# Shaping a minibinder against lumazine synthase

A phenylalanine ends the target chain, 6,7-dimethyl-8-ribityllumazine synthase, and side chains from helices 1 and 3 of a 78-residue minibinder gather around it. The binder also pairs its first strand with the target's opening strand and lays helix 4 against a target helix.

Target sequence: MEFKFNKDGSRDFLSKKKIAIIVGYFYQDICDNLLLASQETLTKYGIKANNINVFYAPGAFEIPLLAKKLASQQINGKNLYNGIVALGAVINGETPHFKFICNECARGVSNVSYQYEIPTTFGVITTNNMEQTIARAGGYKGNKGEEATMAMIIMLYLMQQADTQFF

Starting binder: DIELKVSDEELDLLKKIANAKSVDEWYKYMDQLMEAMGDSNNDLVTAFANLATMLFAKKTVKDEEEKQKVMGYAYLNT

Backbone model:
Amino acid sequence: MEFKFNKDGSRDFLSKKKIAIIVGYFYQDICDNLLLASQETLTKYGIKANNINVFYAPGAFEIPLLAKKLASQQINGKNLYNGIVALGAVINGETPHFKFICNECARGVSNVSYQYEIPTTFGVITTNNMEQTIARAGGYKGNKGEEATMAMIIMLYLMQQADTQFF
Amino acid sequence: DIELKVSDEELDLLKKIANAKSVDEWYKYMDQLMEAMGDSNNDLVTAFANLATMLFAKKTVKDEEEKQKVMGYAYLNT
Repeated sequence: MEFKFNKDGSRDFLSKKKIAIIVGYFYQDICDNLLLASQETLTKYGIKANNINVFYAPGAFEIPLLAKKLASQQINGKNLYNGIVALGAVINGETPHFKFICNECARGVSNVSYQYEIPTTFGVITTNNMEQTIARAGGYKGNKGEEATMAMIIMLYLMQQADTQFF
Repeated sequence: DIELKVSDEELDLLKKIANAKSVDEWYKYMDQLMEAMGDSNNDLVTAFANLATMLFAKKTVKDEEEKQKVMGYAYLNT
């Protein structure tokens, strides 16, 4: 199966979309890389800069509550945000209760997407050390901020079709 | 222009994930999908995996906590 994005055609569809980015405070250099890549990906595909709102969370454990708050917001009976991207980093051995934090963050973020039917994607790096984290924040393994944002954009397109017959 | 592709193997596994008859079967197919993906990064496969998991959870999983577990697992591993 092939899926093509025409950058010019996508711009008309995406130019009206309002996006929230949630980014954690911990590991500022990492999160700055994730945030920049997310913002660059959004504008590359035609989301206007003034339709991108950035929100900061103390850490990964607090991200799901903020995502739920943002997903619940409405203007004139319509969702304020069309898509939400959650960005952060959790490093095993530096974050107490690593597995618990990662599981609760992922469950909470995925539940927002399920409950509100707003694409809410997970760009929180969960790794065992800083080297693995850097590799995923613009290093040799790519940038998780770009990846989560691209997944959100793809979901915006798939949800517009409302066609689950792919499966 | 950006072109994203899902292989025939990945597509077959995504269909099995969406139509899994139990949580155990879902984990089996999800693990096979992750093995088929390897280290490759394909945002289309990620989006389809999350969509397929939501469909599975809505159709087949009765327990709300178990729904959250499978959806969280997909988010952590794709």

All structures and binding effects described here are predicted by a model, and none is an experimental result. Each mutant is built on the best design so far and compared with it. Swaps are always in the binder, and target residues are identified as such.

## The borders of the site

The first mutant, A18->V/K69->W, ranks lower than the starting design and is set aside. Originally, A18 in helix 1 touches the target's terminal F167, and K69 in helix 4 lies against target R107. Both swaps add bulk, so crowding is possible, but the mutant cannot be placed reliably on the target and the pair does not show which swap is responsible.

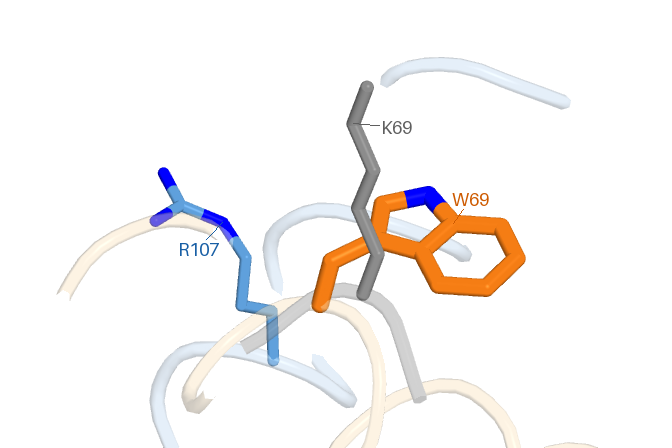
The K69->W swap near target R107, with the old side chain in gray, the new one in orange and the target in blue. Each close-up shows one of several predicted models, with close polar atoms joined by dashes; some don't hold up in repeat predictions, and the text doesn't count them.

E3->T/N41->D leaves the ranking about where it was. Threonine removes a negative charge near target E2 and keeps the contact with target K4. Meanwhile, aspartate replaces the hydrogen bond from N41 to target E147 with a meeting of like charges. The effects may cancel or may both be small, and the starting design stays.

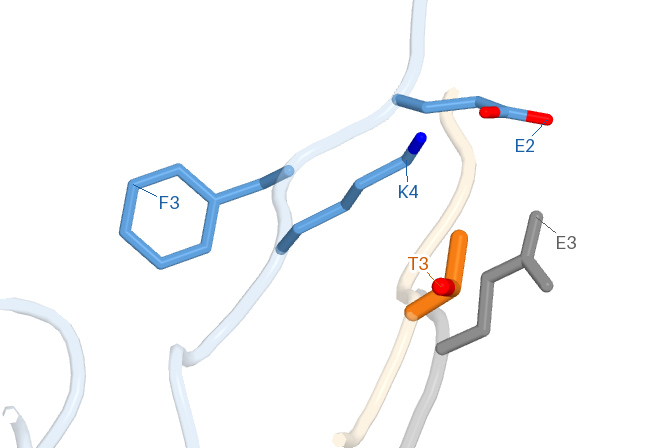
The E3->T swap beside target E2, F3 and K4.

## Helix 3 and the target's nonpolar surfaces

With L44->F/F48->M, the design is expected to be a much stronger binder. L44 touches target F3, whereas the larger phenylalanine also reaches target I154. One turn along helix 3, methionine keeps target F166 and F167 but gives up the contacts of F48 with target M1 and L158. Nearby, L51 gains target M155 and D43 meets target E147. Moving the rigid ring and putting a flexible chain at 48 may seat the helix better, though neither swap can be credited alone. Both are carried forward.

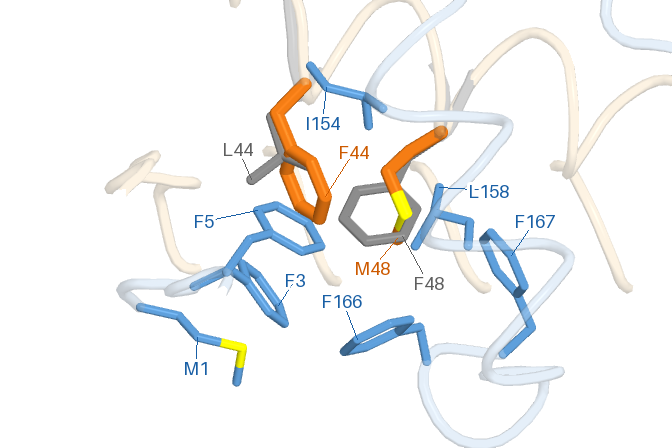
The L44->F and F48->M swaps among target M1, F3, F5, I154, L158, F166 and F167.

L51->A/L76->M brings a large predicted loss and is dropped. In the best design so far, L51 nestles among target M155, L158 and F167, while L76 in helix 4 meets target C102, N103, A106 and F122. Alanine could leave a hollow, and methionine may fit poorly where branched leucine sits. Without a dependable model of the mutant complex, both remain guesses.

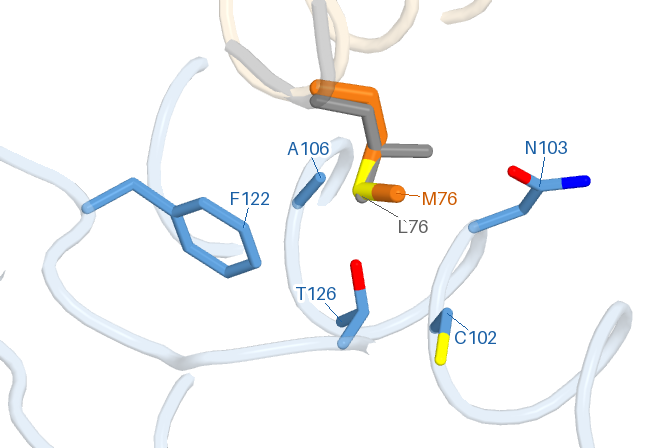
The L76->M swap with target C102, N103, A106, F122 and T126.

The calculation strongly favors D43->P, which joins the best design so far. Aspartate touches target M150 but holds its negative charge close to that of target E147. Proline removes the charge and rests against target M150, A151 and I154. Relief of repulsion and a better match to this nonpolar patch probably both contribute. Proline also tends to suit the first turn of a helix, where its missing backbone amide hydrogen costs little.

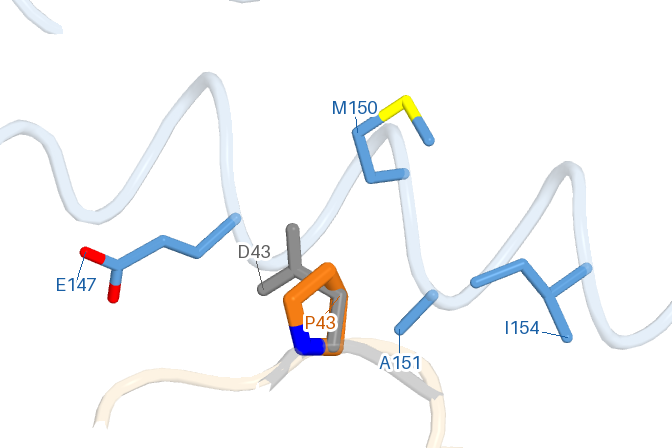
The D43->P swap facing target E147, M150, A151 and I154.

L4->V/A47->L is expected to be a far weaker binder and is not kept. L4 makes a backbone hydrogen bond with target F3, and A47 sits against target I154 and M155. Valine generally suits strands, so a leucine too large for the space under helix 3 is the likelier cause. However, the swaps are not separated, and the mutant's position on the target is uncertain.

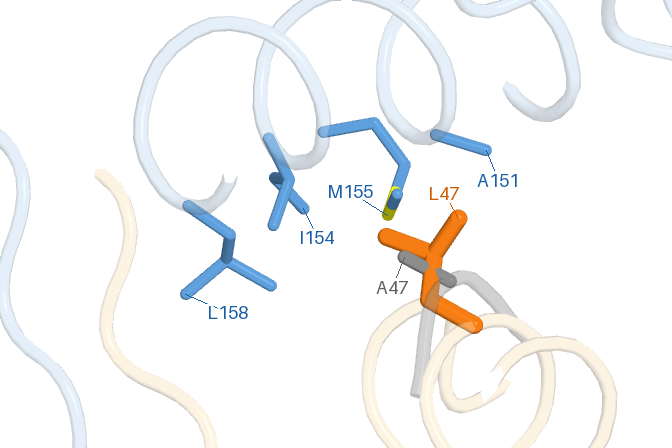
The A47->L swap with target A151, I154, M155 and L158.

## The paired strands and the helical contacts

I2->V makes no appreciable difference to the ranking, so isoleucine stays. Valine preserves the backbone hydrogen bond with target F5 and the contact with target Y45, and it also leans on that same F5. Both side chains are branched, nonpolar and comfortable in strands, which may explain why either serves.

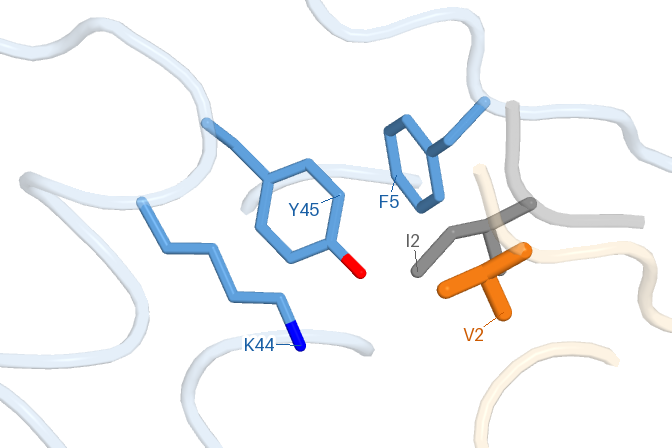
The I2->V swap near target F5, K44 and Y45.

F44->L, a return to the starting residue, ranks about level with the best design so far. Leucine loses target M1 and E2 but retains target F3 and I154, which seems to be enough. This hints that F48->M mattered in the earlier pair, although P43 has since changed the surroundings. F44 remains.

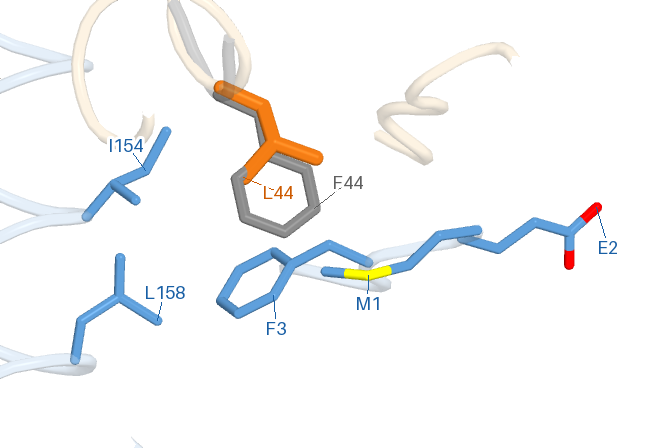
The F44->L swap among target M1, E2, F3, I154 and L158.

For L4->Y/F44->L, the calculation shows no clear preference. Tyrosine keeps the backbone bond to target F3 and extends to target M150 and I154, while L44 again holds target F3 and I154. Since F44->L alone is neutral, the added tyrosine contacts appear to be worth little. Neither swap is adopted.

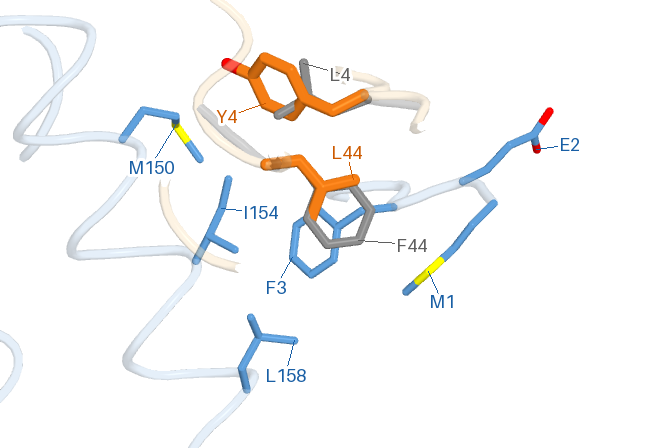
The L4->Y and F44->L swaps with target M1, E2, F3, M150, I154 and L158.

In helix 4, K69->E/G72->A yields neither a predicted gain nor a loss and is left behind. Glutamate might seem a natural partner for target R107, yet it makes no lasting target contact. Alanine touches target A106 and R107, which glycine only grazes, and Q68 gains a hydrogen bond to that arginine. Elsewhere M48 loses target F166, so these changes may offset one another.

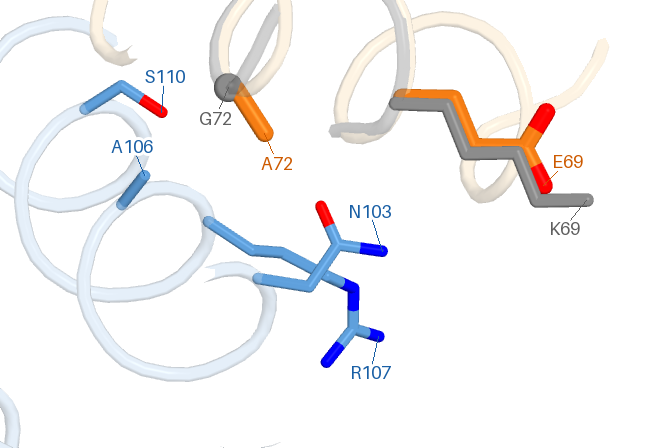
The K69->E and G72->A swaps opposite target N103, A106, R107 and S110.

Back on the strand, E3->I ranks much the same as the best design so far. Isoleucine lies against target E2 and K4 without the glutamate's charge conflict, while K67 loses a hydrogen bond to target Y114. Together with the threonine mutant, this suggests that repulsion at position 3 is a minor burden. E3 is retained.

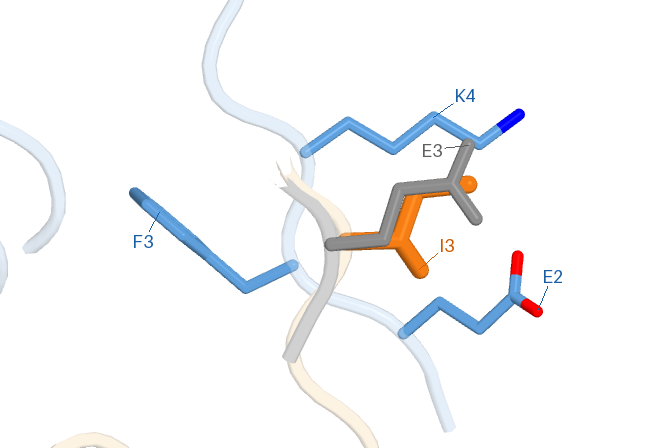
The E3->I swap alongside target E2, F3 and K4.

L4->H comes out roughly even and is not taken up. The modelled strand nevertheless shifts: position 4 loses its backbone bond to target F3, I2 leaves target F5 and Y45 for target L158 and F166, and E3 also meets target F166. The contacts do not readily explain the unchanged rank, unless the new packing compensates for the lost pairing.

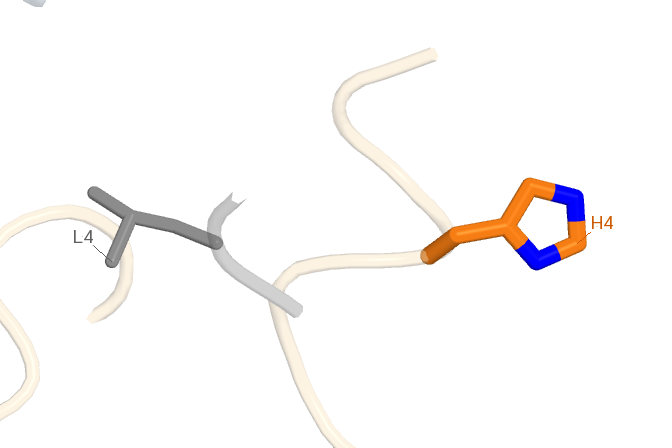
The L4->H swap, with the old binder overlaid on the new pose and no target residue near enough to draw.

## Helices 3 and 4 and the loop before them

N50->Y/K67->V gives a predicted gain and becomes the best design so far. N50 has no stable partner on the target, whereas tyrosine reaches target T121 and M155. Valine gives up the hydrogen bond from K67 to target Y114 but still touches that residue. Along helix 3, L51, M54 and A57 gain target M159, S113 and Y114 respectively, while A47, M48 and Q68 lose target M155, F166 and N111. The new ring plausibly fills unused space, but the credit belongs to the pair.

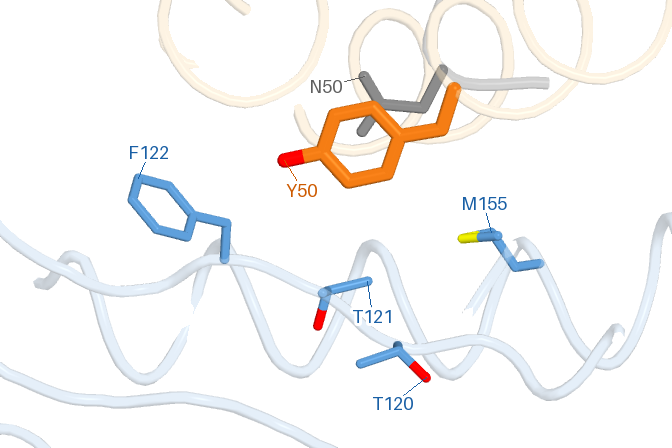
The N50->Y swap next to target T120, T121, F122 and M155.

The ranking hardly moves with E3->K/N41->R, and neither swap is kept. In the best design so far, E3 forms a salt bridge with target K4, and N41 hydrogen-bonds to the backbone of target K141. The mutant loses both bonds while still touching target K4 and E147. New contacts from L14 to target F167 and from P43 to target E147 may make up the difference.

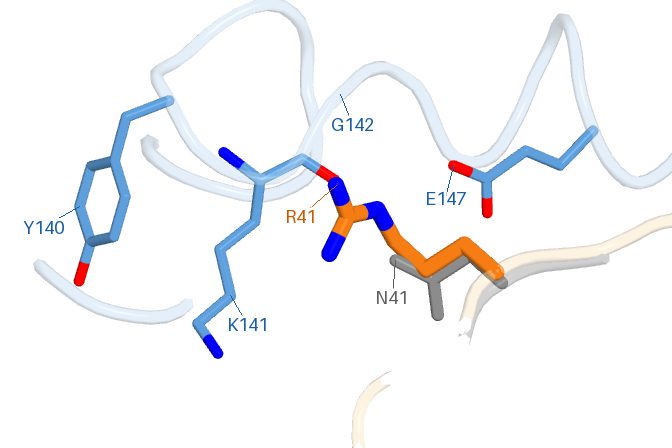
The N41->R swap near target Y140, K141, G142 and E147.

On its own, N41->D is neutral in the calculation, so N41 stays. Aspartate loses the hydrogen bond to target K141 and brings a like charge near target E147, yet no clear penalty follows. This loop position may be exposed enough for water to soften both changes.

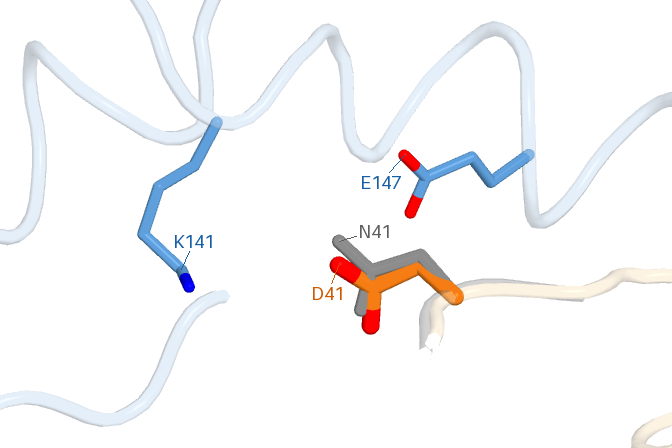
The N41->D swap with target K141 and E147.

F44->L/M54->Q is expected to bind about as well as the best design so far, which stands. Leucine once more keeps target F3 and I154. Glutamine turns the contact of M54 with target S113 into a hydrogen bond and stays against target Y114, suggesting that a polar chain of similar length can serve here.

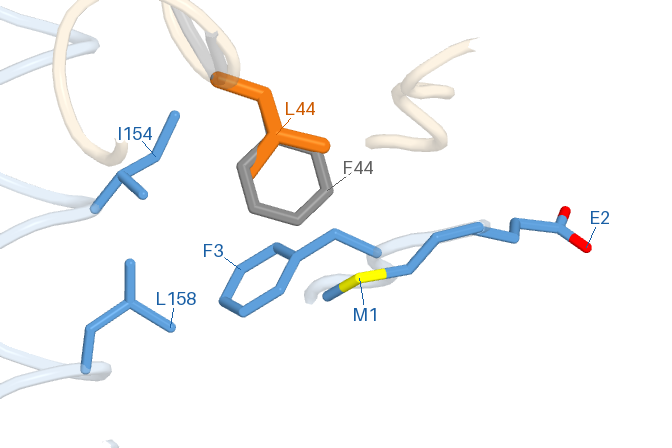
The F44->L swap beside target M1, E2, F3, I154 and L158.

A47->F/L76->D is heavily disfavored by the calculation and is discarded. A47 fits against target A151 and I154, where a ring may have no room. L76 occupies a nonpolar patch of target C102, A106 and F122, where burying a charge would probably be costly. No trustworthy structure emerges for this mutant, and either swap could account for the loss.

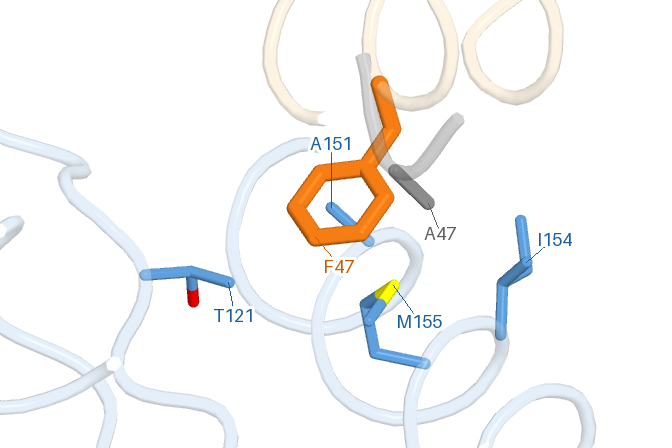
The A47->F swap with target T121, A151, I154 and M155.

K69->W alone ranks on a par with the best design so far and is not carried forward. Lysine and tryptophan both merely brush target R107, though Q68 gains a hydrogen bond to it. This tolerance points to A18->V as the likelier cause of the first mutant's predicted loss, with the caution that the rest of the binder has changed.

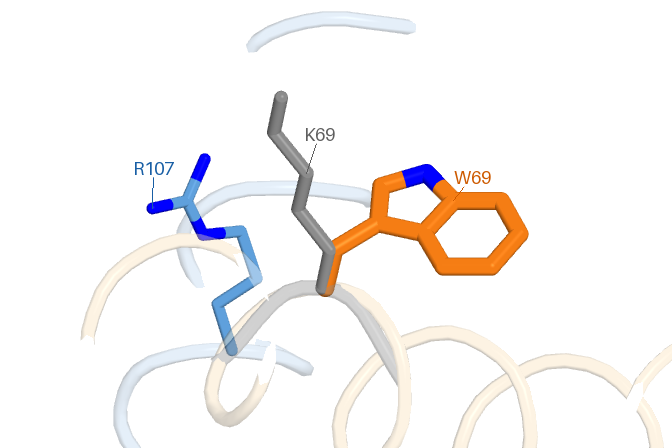
The K69->W swap beside target R107.

## The interface as a whole

The best design overall carries D43->P/L44->F/F48->M/N50->Y/K67->V. It ranks far higher than the start, and its interface is modelled with confidence.

Final binder: DIELKVSDEELDLLKKIANAKSVDEWYKYMDQLMEAMGDSNNPFVTAMAYLATMLFAKKTVKDEEEVQKVMGYAYLNT

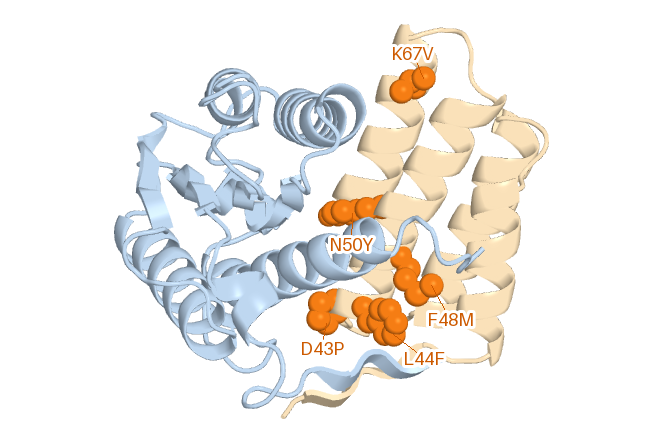
The final complex, with the target in pale blue, the binder in pale orange and the side chains that differ from the start as orange spheres.

The predictions favor a largely nonpolar face on helix 3, set against the target helix that runs through M150 to M159. The clearest single preference is proline over aspartate at 43. Position 44 accepts phenylalanine or leucine, accompanied by methionine at 48. Tyrosine at 50, reaching target T121 and M155, is favored together with valine at 67 beside target Y114.

The modelled interface also rests on strand pairing with target M1, F3 and F5, on the nonpolar residues around target F167, and on Y75, which hydrogen-bonds to target S113 and the backbone of target T120. No mutant tests Y75. Positions 2, 3, 41, 54 and 69 tolerate substitution, as does position 4 with tyrosine or histidine, but extra contacts or altered charges there bring no clear predicted gain.

Finally, the predictions favor keeping alanine at 18 and 47 and leucine at 51 and 76. The evidence for these comes from paired swaps, but it argues against adding bulk at either alanine, shortening L51, or replacing L76 with methionine or aspartate.